# Fitting a helical minibinder to a phosphatase loop

A tryptophan, flanked by two isoleucines and followed closely by a glutamate, is the landmark of our site on D,D-heptose 1,7-bisphosphate phosphatase from Selenomonadaceae. Every structure and outcome here was computed rather than measured, so treat the effects as plausible but unconfirmed predictions.

The target sequence: MVVILHTENKKAVFFDRDGTLNVDIHYLHRPEDFIWIEGAKEAIKYVNDRGYLAILVTNQSGIARGYYPEEDVRKVYDWMNAELARIGAHLDALFFCPHHPEGKAPVYTKVCDCRKPATGMIDRACEQYRIDRSKSYFVGDSDGDMECAKRAGLTGLPYKSGSLLACVKDRL

The starting 68-residue binder: DNMSEMEEMIRQLPPNPEIYRLFKRFYERMQEIKASGDKALERRAFKRFLEKMERAVEEYEREERRRR

Predicted structure:
């Protein structure tokens, strides 16, 4: 039985990107513009060392608005992981929402189930990785992140300022 | 705190690559200074950041006027 082969569900920390891991400069889509928030890399390493999956979940409405392609989101993610690897850390997965109801690109212009505070990105991650929501957290800087966490059955960890490591370390 | 003030300021600055590059240098330098615990250096660095950012915005605005 699949349950026997998976004797325990996994635990995760979901991270917002803009305003949580990186300084929010709006529509960040190039690695050269990325600035790590204080303690962000160390927070991810802490999460890794504690046996949590570290999963990035981010709204990327710039795609629907026509400002940059989906590929740019993957490029920034790969760059982030290269940077994290230098300290022995990593992100385990990326989920992003390219949609917006008021976009310019027709394929991305819609109301969807994945744009936070809707829970579609969390739902897909939990299904794919067999995540126990009751043991899992969502770290984010916006009310939309905290509402998403609540709807998804995760413990929300609001980040406001200072070291992201301090936000995570004291509250897991 | 100085880091939060810098983060708020960048959101209101012109979306200009030179301004963003300058901001990144100061932000990363300020992180190092803050980690050192030297409060006097932190205050001086923040003051220098404000001065340099003001000059960069003035230069950007001057260039925009030339372009009509």
């Amino acid at each position: 039985m699949v349950v026997i082969l998976h004797t325990e569900n996994k635990k995760a920390v979901f991270f917002d990107r803009d305003g949580t891991l990186n300084v929010d400069i709006h529509y960040l889509h190039r690695p050269e513009d990325f600035i790590w928030i204080e303690g962000a890399k160390e927070a991810i390493k802490y999460v890794n060392d504690r046996g949590y999956l570290a999963i990035l979940v981010t709204n990327q409405s710039g795609i629907a608005r026509g400002y940059y392609p989906e590929e740019d989101v993957r490029k920034v993610y790969d760059w982030m992981n290269a940077e994290l690897a230098r300290i022995g850390a990593h992100l385990d997965a990326l989920f992003f929402c390219p949609h917006h109801p008021e976009g310019k690109a027709p394929v991305y212009t819609k109301v969807c189930d994945c744009r936070k505070p809707a829970t579609g990105m969390i739902d897909r991650a939990c299904e794919q990785y067999r995540i126990d929501r009751s043991k899992s957290y969502f770290v984010g800087d916006s009310d939309g992140d905290m509402e998403c966490a609540k709807r998804a059955g995760l413990t929300g960890l609001p980040y406001k300022s200072g070291s992201l490591l301090a936000c995570v370390k004291d509250r897991l | 705190d100085n880091m939060s003030e810098m983060e708020e300021m960048i959101r209101q600055l012109p979306p200009n690559p030179e301004i963003y590059r300058l901001f990144k240098r100061f932000y990363e330098r300020m992180q190092e200074i803050k980690a050192s615990g030297d409060k006097a250096l932190e205050r001086r660095a923040f003051k220098r950041f404000l001065e340099k950012m003001e000059r960069a915005v003035e230069e950007y605005e001057r260039e925009e006027r030339r372009r009509r």

The binder's first two helices faced the target's loops around Ile25 and Trp36. Each round edited the best design so far, which we'll call the template.

## Round 1: R11T

R11T was predicted to destabilize the complex. Arg11, on the binder's first helix, had rested against the target's His26, and with threonine the binder could not be placed reliably. A short, branched side chain probably lacked the reach. We kept arginine.

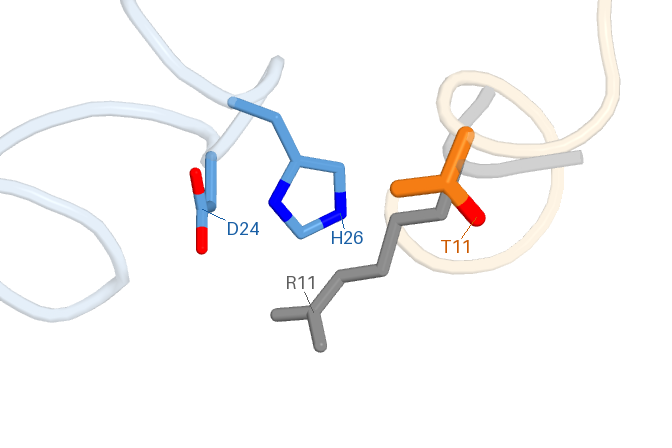
R11T near the target's Asp24 and His26, with the old side chain gray, the new one orange and target residues blue. Here and below, any dashes link polar atoms that lie close in one sampled model; the discussion ignores those that don't recur across predictions.

## Round 2: Y27W

Y27W ranked lower than the template. The binder's Tyr27, on the second helix, had lain against the target's Val23 and Ile35. Tryptophan gave no dependable binding arrangement, perhaps because its larger ring fitted that nonpolar patch poorly. Tyrosine stayed.

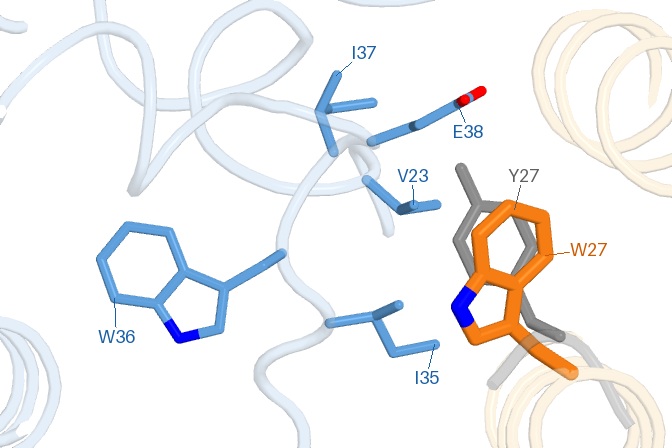
Y27W beside the target's Val23, Ile35 and Trp36.

## Round 3: Q31V

Q31V was computed to be favorable and entered the template. On the second helix, glutamine had hydrogen-bonded to the backbone of the target's Trp36, whereas valine leaned on the target's Glu38. The binder's Lys34 also settled against Glu38, and its Arg11 gained a salt bridge to the target's Asp24. Remember that glutamate has a nonpolar stem, and covering it may have been worth more than the hydrogen bond.

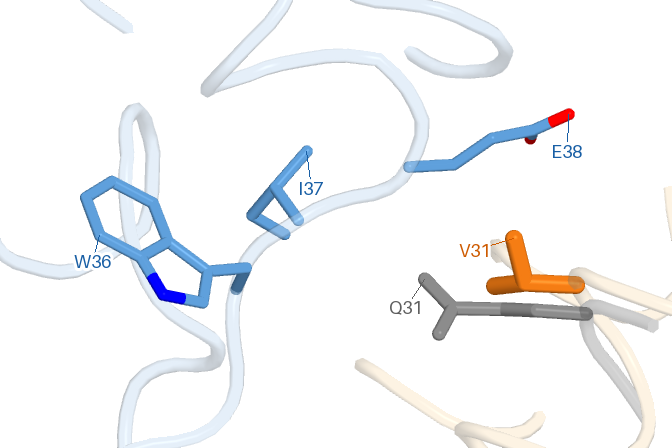
Q31V with the target's Trp36, Ile37 and Glu38.

## Round 4: V31N

With V31N, the design ranked lower. Valine's contact with the target's Glu38 gave way to an uncertain placement of the binder. Both amides had now trailed valine, suggesting that this position preferred a nonpolar side chain. Valine remained.

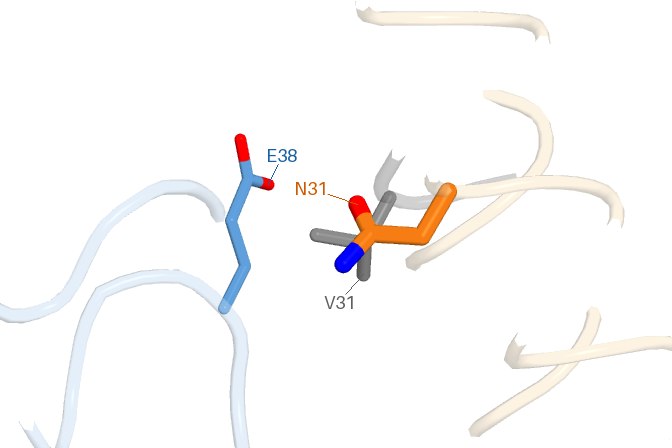
V31N next to the target's Glu38.

## Round 5: E7S/Y27F/K34Q

E7S/Y27F/K34Q was predicted to destabilize the complex severely and was discarded. In the template, the binder's Glu7 touched the target's Ile37, Tyr27 covered Val23 and Ile35 and hydrogen-bonded to the Glu38 backbone, and Lys34 formed a salt bridge with Glu38. The variant had no trustworthy pose. It lacked both the tyrosine hydroxyl and the lysine charge, but we cannot single out any one edit.

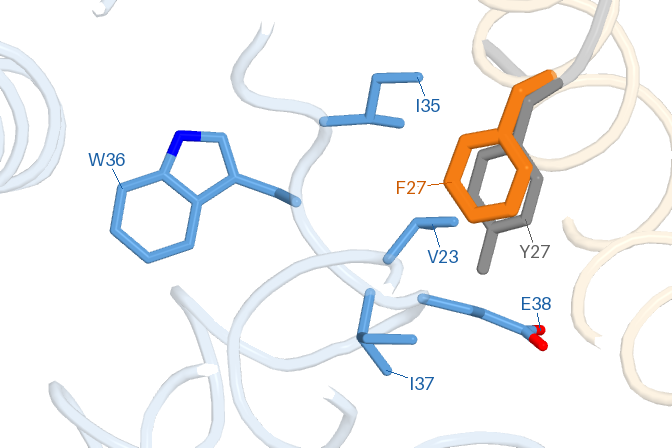
Y27F near the target's Val23, Ile35 and Glu38, with the variant laid onto the earlier pose.

## Round 6: Y20L

Y20L ranked higher, giving us a new template. Tyrosine, early in the binder's second helix, had touched the target's Ile25. Leucine kept that contact and added the target's Asp33, so a smaller aliphatic side chain apparently nestled better between them.

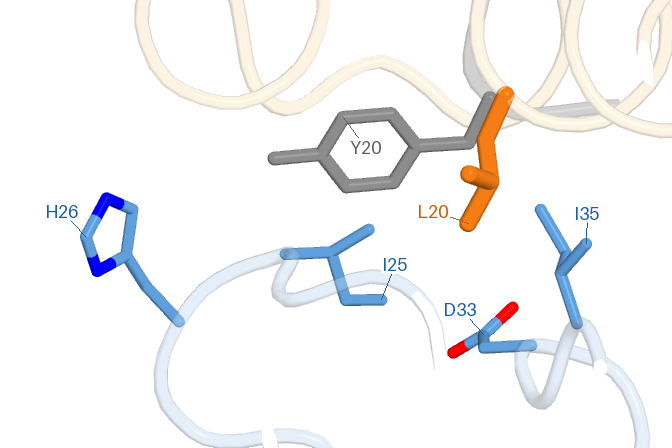
Y20L among the target's Ile25, His26, Asp33 and Ile35.

## Round 7: E7A

E7A left the ranking essentially unchanged. Glutamate, on the binder's first helix, had lain against the target's Val23 and Ile37, while alanine only grazed Val23. A charged side chain evidently added little on that greasy surface. The template kept Glu7.

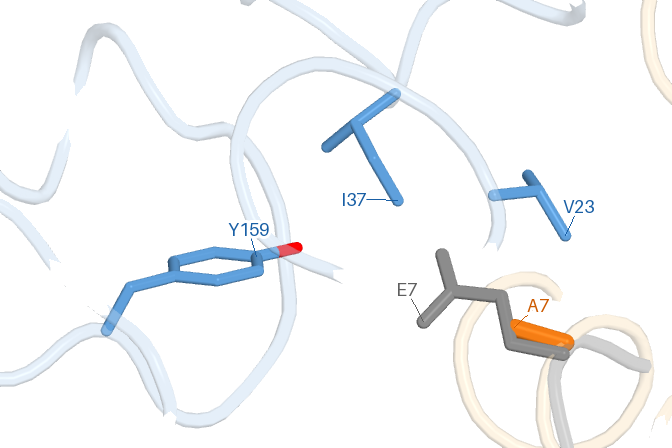
E7A near the target's Val23, Ile37 and Tyr159.

## Round 8: Q12E

Q12E was computed to be roughly neutral. Neither glutamine nor glutamate at this first-helix position made lasting contact with the target, and we left the template alone.

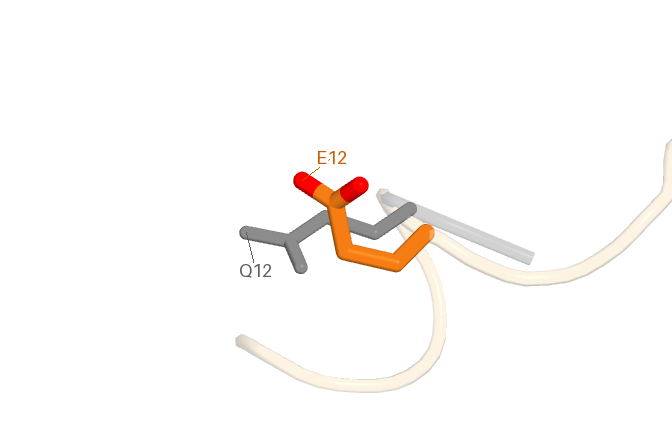
Q12E, with no target residue close enough to draw.

## Round 9: N16D

For N16D, the ranking hardly moved. This residue, in the loop between the binder's first two helices, stayed off the target in both forms. The binder's Glu7 lost contact with the target's Val23 at no apparent cost. Asparagine was retained.

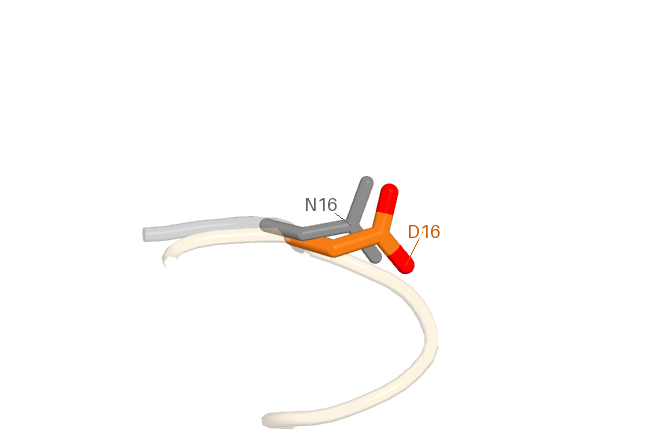
N16D, with no target residue nearby to show.

## Round 10: K34Y

K34Y was computed to be strongly unfavorable. Lys34, on the binder's second helix, had laid its stem along the target's Glu38 and paired with its charge. Tyrosine, bulky and neutral, could not form that salt bridge, which may explain why no convincing complex emerged. Lysine stayed.

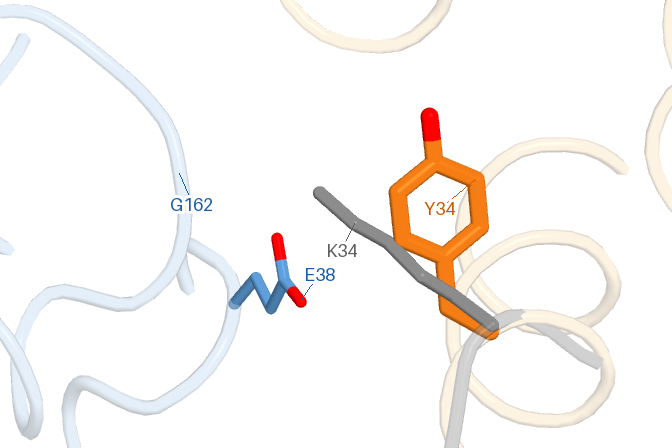
K34Y near the target's Glu38 and Gly162, with the variant laid onto the earlier pose.

## Round 11: E7A/F49A/K52A

E7A/F49A/K52A was predicted to stabilize the complex, and all three edits were carried forward. Ala7 sat against the target's Val23, giving up glutamate's contact with Ile37. Positions 49 and 52, on the binder's third helix, had no persistent target contact before or after. Meanwhile, the binder's Ile10 took over from its Phe23 against the target's Val23 and Ile35. Since E7A alone had been neutral, the combination may have let the helices resettle, but no single edit earns the credit.

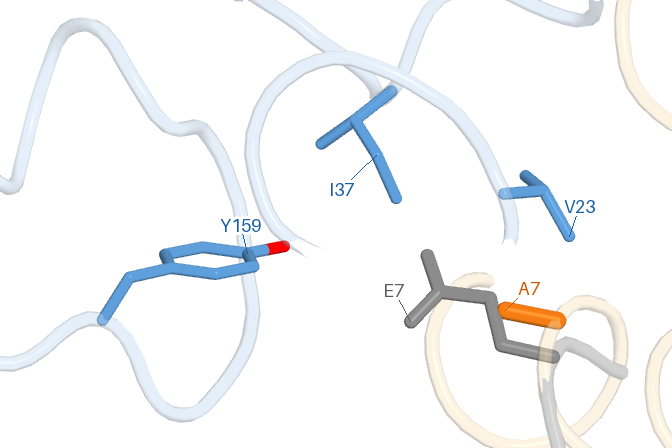
E7A, one of this round's edits, near the target's Val23, Ile37 and Tyr159.

## Round 12: E58R

E58R ranked about level with the template. The charge reversal lay on the binder's third helix, where neither side chain engaged the target. It was not adopted.

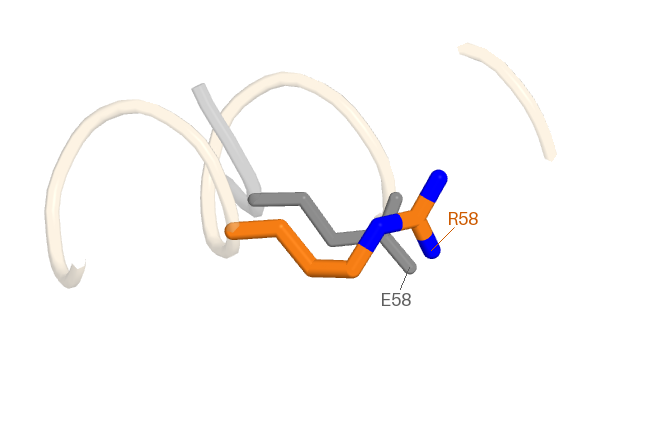
E58R, with no target residue within drawing range.

## Round 13: E8K

E8K made no appreciable difference to the prediction. Although it sat on the binder's first helix, neither glutamate nor lysine held a contact with the target. Glutamate remained.

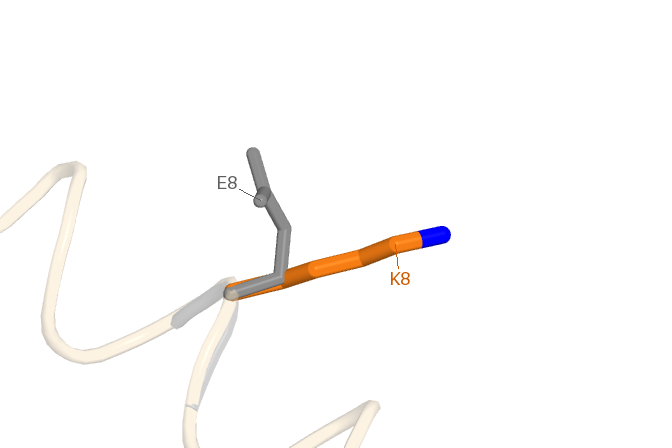
E8K, with no target residue near enough to appear.

## Round 14: L20Y

The reversal L20Y was computed to be unfavorable. Tyrosine kept leucine's contacts with the target's Ile25 and Asp33, added Ile35, and hydrogen-bonded to the Asp33 backbone. But notice what happened one helical turn away: the binder's Lys24 lost its hydrogen bonds to the backbone of the target's Glu32 and Phe34. The ring's gains seemingly came at its neighbor's expense, and we kept leucine.

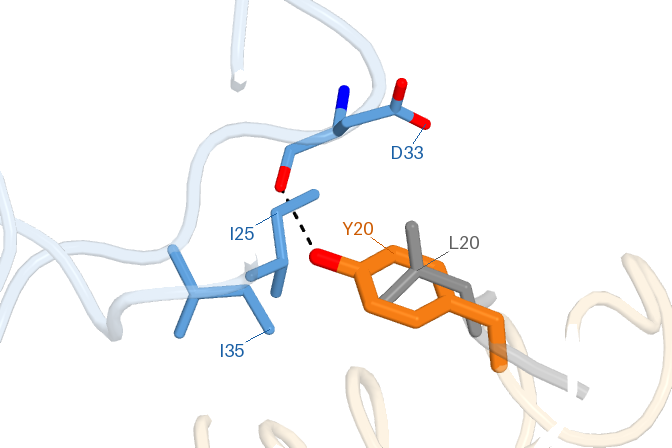
L20Y beside the target's Ile25, Asp33 and Ile35.

## Round 15: Q12E

Tried on the newer template, Q12E ranked lower and was dropped. Position 12 still made no lasting target contact. The binder's Ile10 moved from the target's Val23 and Ile35 to Ile25, while its Phe23 returned to Val23 and Ile35. This undid the rearrangement of round 11 and may account for the loss, though the contacts don't explain how the edit caused it.

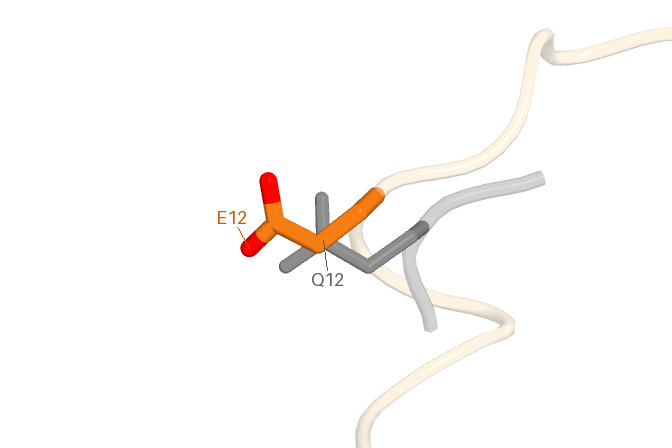
Q12E on the newer template, with no target residue close enough to draw.

## Round 16: Y27S

Y27S ranked far below the template. The binder's tyrosine had covered the target's Val23 and Ile35 while hydrogen-bonding to the Glu38 backbone, and with serine the binding arrangement became uncertain. Serine presumably was too short for either job. As tryptophan had also fallen short, shape seemed to matter as well as size. Tyr27 stayed.

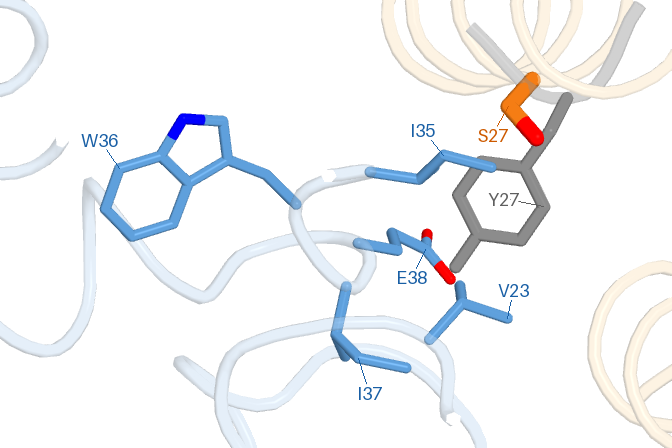
Y27S near the target's Val23, Ile35 and Glu38, with the variant laid onto the earlier pose.

## Round 17: R11P

R11P was predicted to destabilize the complex greatly. Arginine had stretched along the target's Asp24 and His26, but proline merely brushed His26. The binder's Ala7 left the target's Val23, its Ile10 slid from Val23 and Ile35 to Ile25, and its Phe23 regained Ile35. Like threonine, proline lacked reach, and it may also have distorted the helix. We retained arginine.

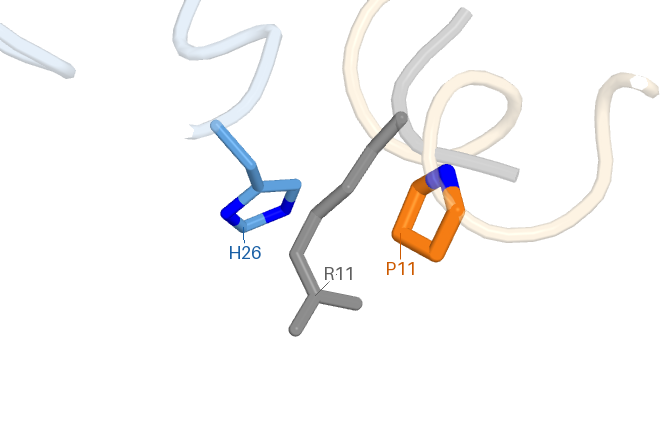
R11P near the target's His26, with the old binder laid onto the new pose.

## Round 18: I10W

I10W proved highly unfavorable in the computation and was not kept. The binder's Ile10, on the first helix, had fitted against the target's Val23 and Ile35. Tryptophan produced no credible pose, probably because its rigid rings crowded that patch.

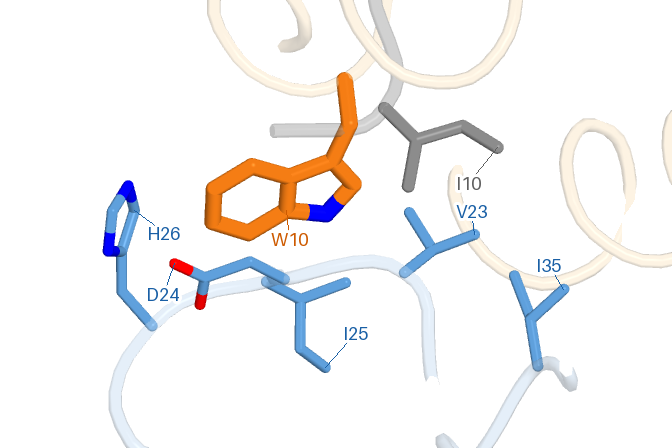
I10W among the target's Val23, Ile25 and Ile35.

## What this target wants

The best design came from round 11 and carried E7A/Y20L/Q31V/F49A/K52A. It ranked far above the start, with a confidently predicted interface.

Its sequence: DNMSEMAEMIRQLPPNPEILRLFKRFYERMVEIKASGDKALERRAFKRALEAMERAVEEYEREERRRR

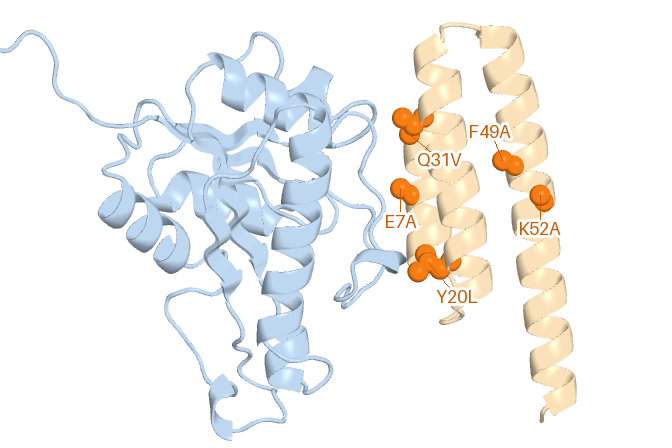
The final complex, with the target pale blue, the binder pale orange and side chains differing from the start as orange spheres.

The predictions favor covering the target's Val23 and Ile35 with the binder's Ile10 and Tyr27, whose hydroxyl can also reach the Glu38 backbone. Alanine suffices alongside them at position 7. Binder position 20 prefers leucine against the target's Ile25 and Asp33, leaving Lys24 to bond to the backbone of Glu32 and Phe34.

Around the target's Glu38, they favor a compact nonpolar residue at binder position 31 and a long, positive one at 34. Position 11 suits arginine, reaching the target's Asp24 and His26. The binder's Met3 also touched Glu38, and its Asp1 bonded to the target's Gly162 backbone while sitting near Glu38's like charge, but neither was varied.

The predictions argue against large rings at binder positions 10, 20 and 34, tryptophan or serine at 27, amides at 31, and threonine or proline at 11. Charge edits off the interface were mostly neutral, but even these deserve a check for whether Ile10 stays seated.